Researcher: The target is a Myroides transposase IS200-like domain-containing protein: MNLNNKIYRSPSNRAQWWDYSNNGTYFITICTKDRINYFGTIQQEEIILSPLGHSVLKCWNNIPLYHPYVILDAFIIMPNHIHGILHINNSNTFNDNSTLKKECKVTSGSLGSIIRGFKVGVKKDAYTLNIPFFWQPRYHDHIIRTAESYIKIANYIIMNPITWKQDKFYNNL

The starting nanobody, numbered sequentially along its chain, is: QVQLQESGGGLVQAGGSLRLSCAASGNISIDFTMGWYRQAPGKEREFVAAIFGGDRTLYADSVKGRFTISRDNAKNTVYLQMNSLKPEDTAVYYCASMTLGYWGQGTQVTVSS

Predicted complex (target, then binder):
Amino acid sequence: MNLNNKIYRSPSNRAQWWDYSNNGTYFITICTKDRINYFGTIQQEEIILSPLGHSVLKCWNNIPLYHPYVILDAFIIMPNHIHGILHINNSNTFNDNSTLKKECKVTSGSLGSIIRGFKVGVKKDAYTLNIPFFWQPRYHDHIIRTAESYIKIANYIIMNPITWKQDKFYNNL
Amino acid sequence: QVQLQESGGGLVQAGGSLRLSCAASGNISIDFTMGWYRQAPGKEREFVAAIFGGDRTLYADSVKGRFTISRDNAKNTVYLQMNSLKPEDTAVYYCASMTLGYWGQGTQVTVSS
């Protein structure tokens, strides 16, 4: 099998996606408290970021600096929430036989630590900007296991500014 | 300001080929996930193809085997090679930076029967 290019056609794409998902592919939604539109406004089907919206973009893009095993995928900042796809690609150091049982740690806390760090970064910037900002507690995550599910979720993310007024998070505050 | 610019659209006969280009400008990196979408009149914009980091690709079932997404990092450009075109492929085609959530302006592809 070619390392740069699977010799199989559609099954190769599906197998490649499956291997990628075995490292964890997550759809993430994080909302502001009370759905307050802290991050900007939608104008002409595009987000126009507020100062705190720019902080969200910065903090999200910085995730791989703190967590090199994370690969960023689709992402959108909406006025009162964000959606993103994260690939947690724990490249196991190739171990010799003496360490086969000691694999890289993969825990649910790894995703939680990533999101907590992101949310804290935005809160720190809000404090610096003198914005009384609060996140809704927790976050929503959904593991993506198939190419078909990925396509549906990625479409939802990239289309969100276009469909904002029909979005379940929409408000006109 | 235009940060993704599509080109290469036009009118083509069924069975023909076109190559679309998406030039990224400014500080937009194409090393992350890039995608092509299309929108026919009166229809919702739909997924066509994506290219991920590491050059893995994904295609909608309706275009598999006919369309190929690729990129050229030296030119900061993503391509969509469209072969065996059908009238059903008629649409405005949009390039997207999936990681930044930004769309290009679109290029019209019209396939005559």

Where does it sit?

Modeller: Across a strand and a helix of the target. Binder Thr33, Met98 and Thr99 meet the strand from Asp73 to Phe75, while its framework and CDR2 cover the helix from Tyr150 to Met159. Every structure and outcome here is computed, with nothing measured in a lab.

Researcher: Is F52R, in CDR2, a help, a hindrance or neither for binding?

Modeller: A predicted help. Phe52 rests against target Tyr150, whereas arginine forms a salt bridge with Asp73 and both hydrogen-bonds to and packs against His87. A polar side chain plausibly suits that acidic neighbourhood. This design becomes the parent sequence.

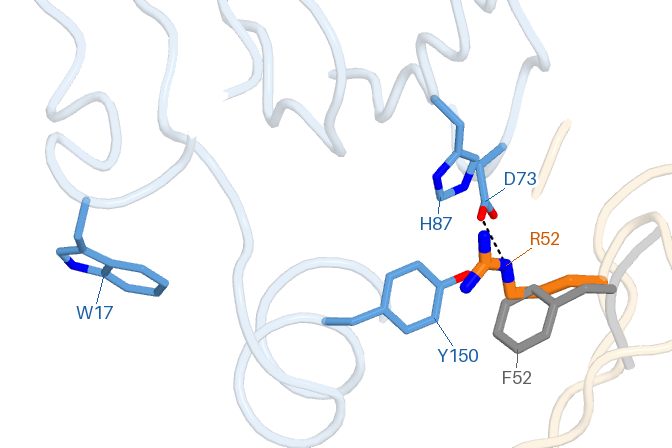
F52R near target Asp73, His87 and Tyr150, with the old side chain gray, the new one orange and target residues blue. Throughout, dashed lines are the polar contacts of just the one model drawn; only those that persist from model to model count as bonds in the text.

Researcher: Label R56N in CDR2 plus M98L in CDR3 as gain, loss or neutral.

Modeller: A computed gain. Arg56 has no stable partner in the parent sequence, but asparagine lies against target Tyr20. Leu98 keeps methionine's contacts with Ala74, Ala154 and the Phe75 backbone, losing Ile158. The binder shifts, and its Arg52 leaves Asp73 and His87, so that salt bridge seems dispensable. Neither mutation can take the credit alone, and both carry forward.

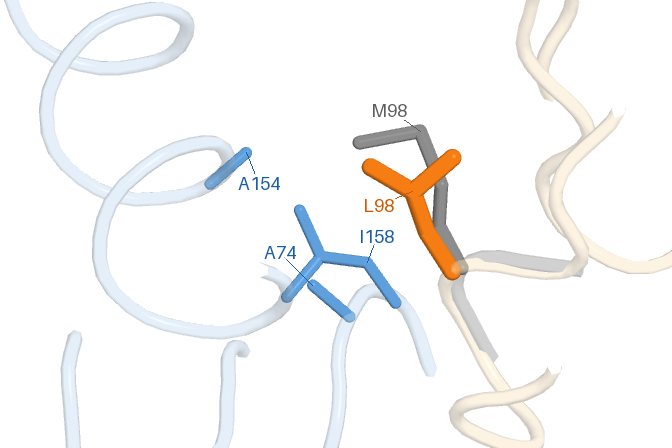
M98L near target Ala74, Ala154 and Ile158, with the old binder laid onto the new pose.

Researcher: What are G54P in CDR2 and T99A in CDR3 likely to do to binding?

Modeller: Diminish it, by prediction. Gly54 only grazes target Gln16, and proline finds no lasting partner. Thr99 packs against target Asp73 and hydrogen-bonds to its backbone, while alanine merely brushes the strand. Binder Arg52 swaps Tyr150 for Asp73 and His87 in a shifted pose. Lost anchoring or a stiffer CDR2 could be responsible, and both mutations are dropped.

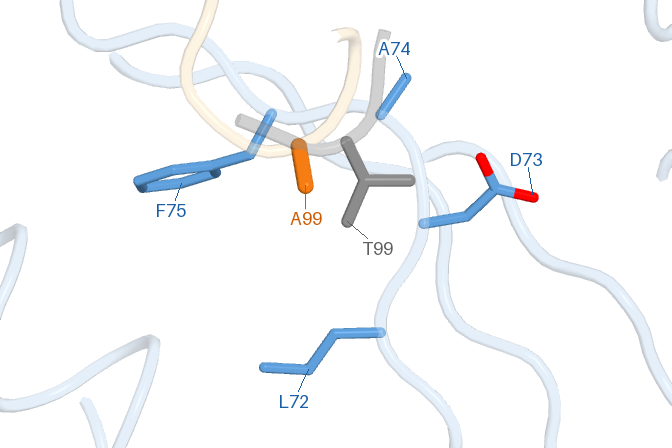
T99A beside target Leu72, Asp73, Ala74 and Phe75.

Researcher: Is R52Q favourable or unfavourable?

Modeller: Neither; it is modelled as neutral. Arg52 now lies against target Tyr20 and Tyr150, and glutamine trades that packing for a hydrogen bond to Asp73 as the binder moves. Positive charge appears optional here. The parent sequence keeps arginine.

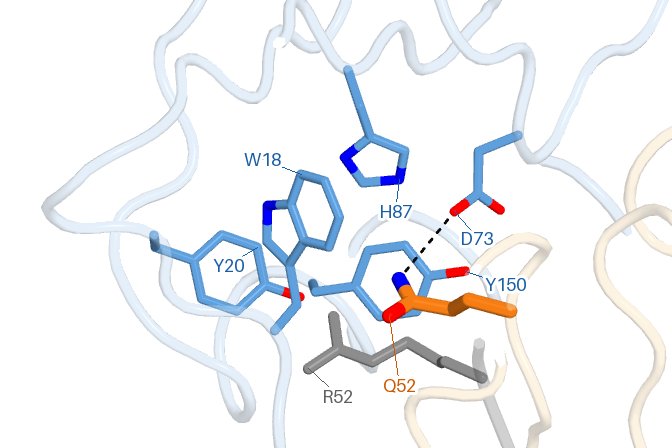
R52Q among target Tyr20, Asp73, His87 and Tyr150.

Researcher: What's your verdict on T33S, in CDR1?

Modeller: A predicted hindrance, so threonine stays. Both side chains hydrogen-bond to and pack against target Asp73, and the shifted pose even brings binder Leu98 onto Ile158. The contacts don't explain the decline, though threonine's methyl group may help hold the local shape.

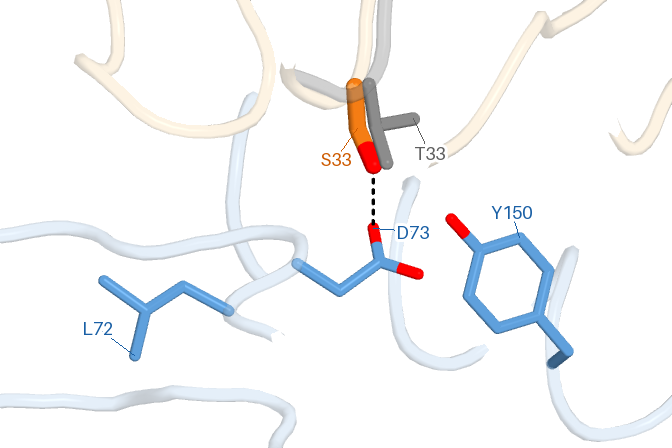
T33S near target Leu72, Asp73 and Tyr150.

Researcher: Is T99Y a gain, a loss or neutral?

Modeller: A predicted gain. Giving up threonine's hold on target Asp73, tyrosine reaches Trp60, Leu72 and Phe75 and hydrogen-bonds to Asn61. Its ring probably suits this hydrophobic patch between helix and strand, with the hydroxyl serving the polar edge. Binder Leu98 also regains Ile158, and Leu100 picks up Leu57 and a backbone hydrogen bond with Phe75. This is the new parent sequence.

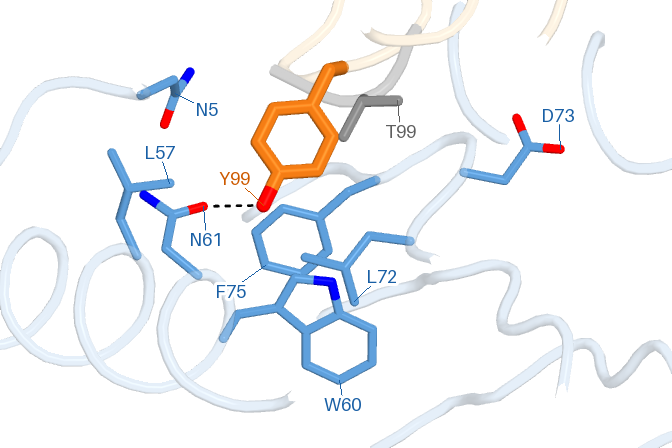
T99Y among target Trp60, Asn61, Leu72, Asp73 and Phe75.

Researcher: What's G54Y likely to do?

Modeller: Likely nothing, as modelled. Glycine has no steady partner, and tyrosine adds packing against target Trp18 and Ile71. That extra surface seems peripheral, and the mutation isn't kept.

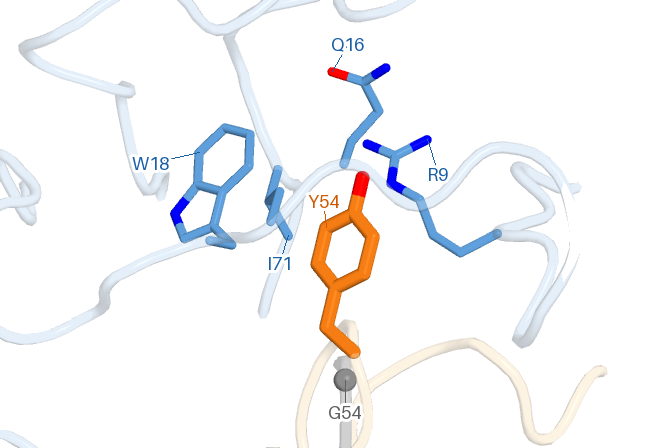
G54Y near target Gln16, Trp18 and Ile71.

Researcher: State whether L100I, in CDR3, is favourable or unfavourable.

Modeller: Neither, in the prediction. Isoleucine loses leucine's contact with target Ile77 but preserves the packing on Leu57 and Phe75, along with the backbone hydrogen bond. Either hydrophobic shape apparently serves, and leucine remains.

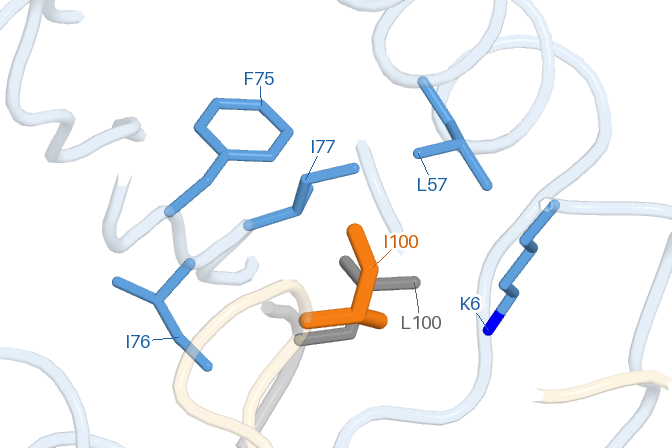
L100I beside target Leu57, Phe75 and Ile77.

Researcher: Does Y99A help, hinder or do neither?

Modeller: It is expected to hinder. Alanine gives up tyrosine's packing on target Trp60, Leu72 and Phe75 and its bond to Asn61, only skimming the strand. As the binder shifts, CDR2 lets go of target Tyr20, although Arg52 recovers its Asp73 salt bridge. This suggests the ring is an anchor, and Tyr99 stays.

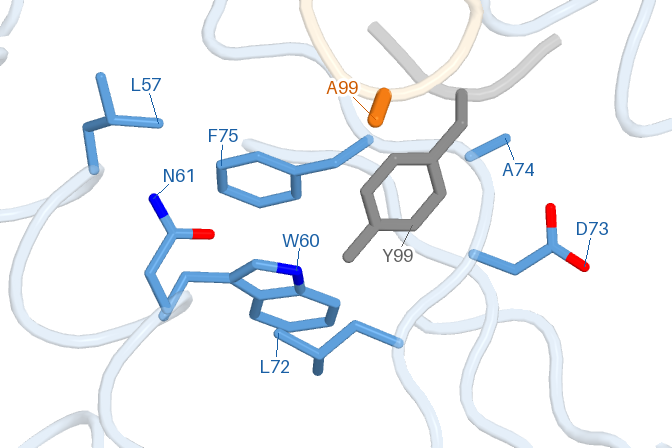
Y99A among target Trp60, Asn61, Leu72 and Phe75.

Researcher: How would you label T33N?

Modeller: A computed loss. Asparagine keeps threonine's hydrogen bond to target Asp73, packs against it and adds a bond to Tyr150. But the pose moves, and binder Gly53 and Asn56 lose Tyr20. Since serine also fares worse, threonine's shape may matter more than extra hydrogen bonds. It is retained.

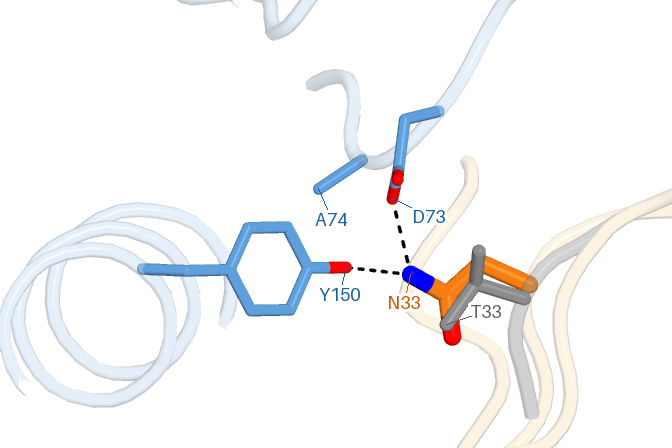
T33N near target Asp73, Ala74 and Tyr150.

Researcher: What should I expect from G54I?

Modeller: Little predicted change. Like glycine, isoleucine makes no consistent target contact. The binder resettles, with Arg52 exchanging Tyr20 and Tyr150 for the Asp73 salt bridge, Gly53 losing Tyr20 and Leu58 gaining Ile151. These trades may cancel, and the parent sequence stands.

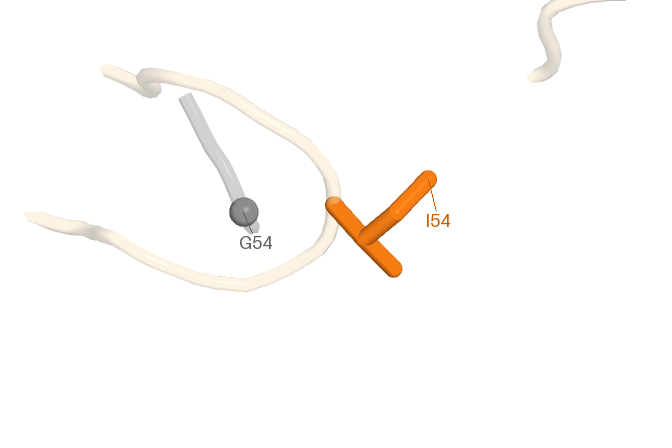
G54I with the old binder laid onto the new pose and no target residue close enough to draw.

Researcher: Would N56F be favourable or unfavourable?

Modeller: Neither; it computes as neutral. Asparagine touches target Tyr20, while phenylalanine turns to Trp17. In the shifted pose, binder Leu58 gains Ile151, but Arg52 loses Tyr150 and Gly53 its bond to Tyr20. One aromatic partner seems as good as another, so Asn56 stays.

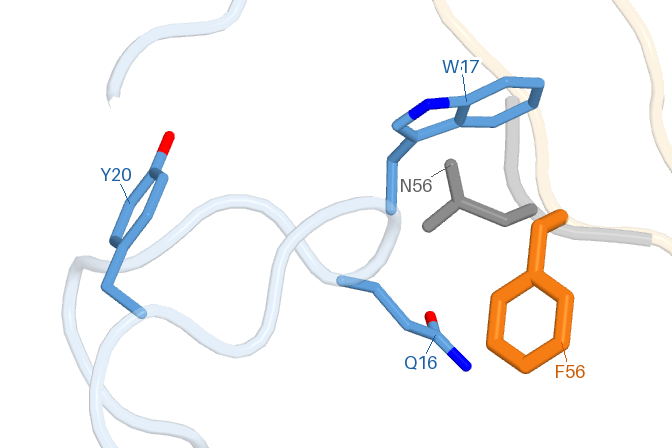
N56F near target Gln16, Trp17 and Tyr20.

Researcher: And your verdict on A96F with L100V, both in CDR3?

Modeller: A large predicted hindrance. In the parent sequence, Ala96 just grazes target Ile158, and Leu100 covers Leu57, Phe75 and Ile77. This design has no reliable placement, so its contacts can't be read. Phenylalanine might crowd the interface or valine might reach too little of it; their effects can't be separated, and both are discarded.

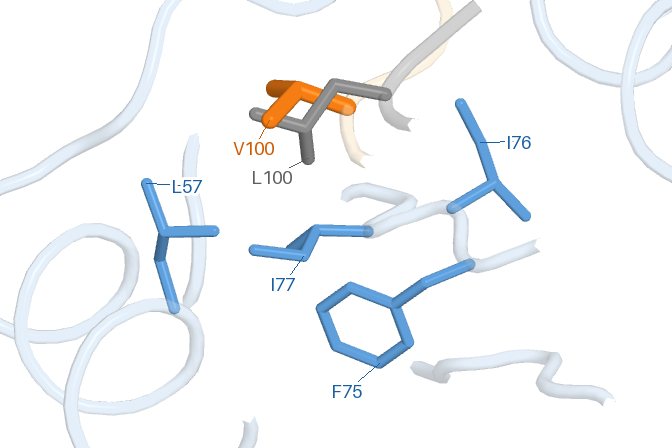
L100V beside target Leu57, Phe75, Ile76 and Ile77.

Researcher: Gain, loss or neutral for F32Y in CDR1 with G53R in CDR2?

Modeller: Neutral, as predicted. Tyr32 rests on target Leu72 just as phenylalanine does. Arg53 replaces glycine's backbone hydrogen bond to Tyr20 with packing against Ile71, and the binder shifts. It looks like an even exchange, and neither mutation is adopted.

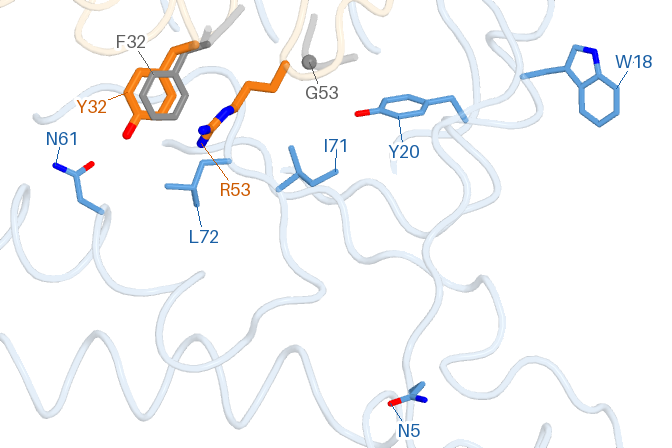
F32Y and G53R near target Tyr20, Ile71 and Leu72.

Researcher: What is Y99A with G101Q, in CDR3, likely to do?

Modeller: Sharply diminish predicted binding. The nanobody takes a different pose. Ala99 keeps target Leu72 and bonds to the Asp73 backbone, but loses Trp60, Asn61 and Phe75. Where Gly101 only brushes the target, glutamine packs against Ile76 and hydrogen-bonds to the Phe75 backbone. Y99A alone costs less, so glutamine may add to the disruption. Neither is kept.

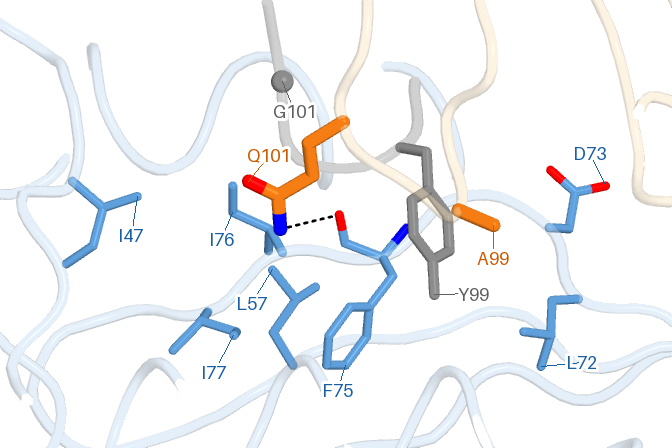
Y99A and G101Q near target Leu72, Asp73, Phe75 and Ile76.

Researcher: Which design is best overall?

Modeller: The one combining F52R, R56N, M98L and T99Y. It is predicted to bind far better than the start, with a confidently modelled interface: QVQLQESGGGLVQAGGSLRLSCAASGNISIDFTMGWYRQAPGKEREFVAAIRGGDNTLYADSVKGRFTISRDNAKNTVYLQMNSLKPEDTAVYYCASLYLGYWGQGTQVTVSS

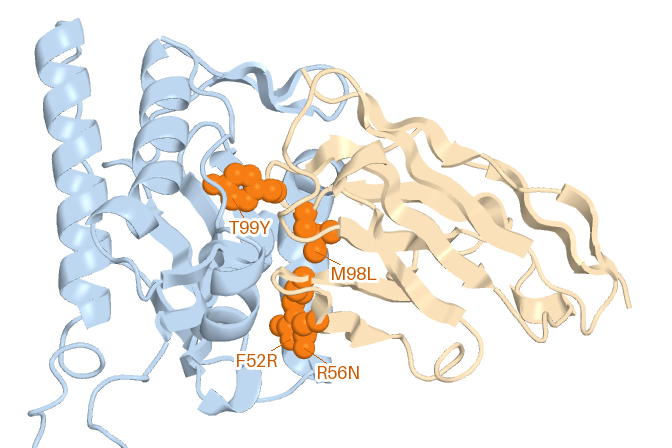
The final complex, with the target pale blue, the binder pale orange and side chains that differ from the start as orange spheres.

Researcher: So what does this target want from a binder?

Modeller: The predictions favour a CDR3 laid along the target strand, with hydrophobic residues at 98 and 100 making backbone hydrogen bonds to Phe75. Between them, Tyr99 covers target Trp60, Leu72 and Phe75 and bonds to Asn61. Binder Thr33 is preferred against Asp73. Framework Tyr37, Phe47 and Trp103, never varied, cover the target helix from Ile151 to Ile162.

CDR2 is more forgiving. Arginine or glutamine serves at 52, and bulky residues at 54 or 56 bring no predicted benefit. The predictions argue against alanine at 99, serine or asparagine at 33, and the pairs A96F with L100V and Y99A with G101Q.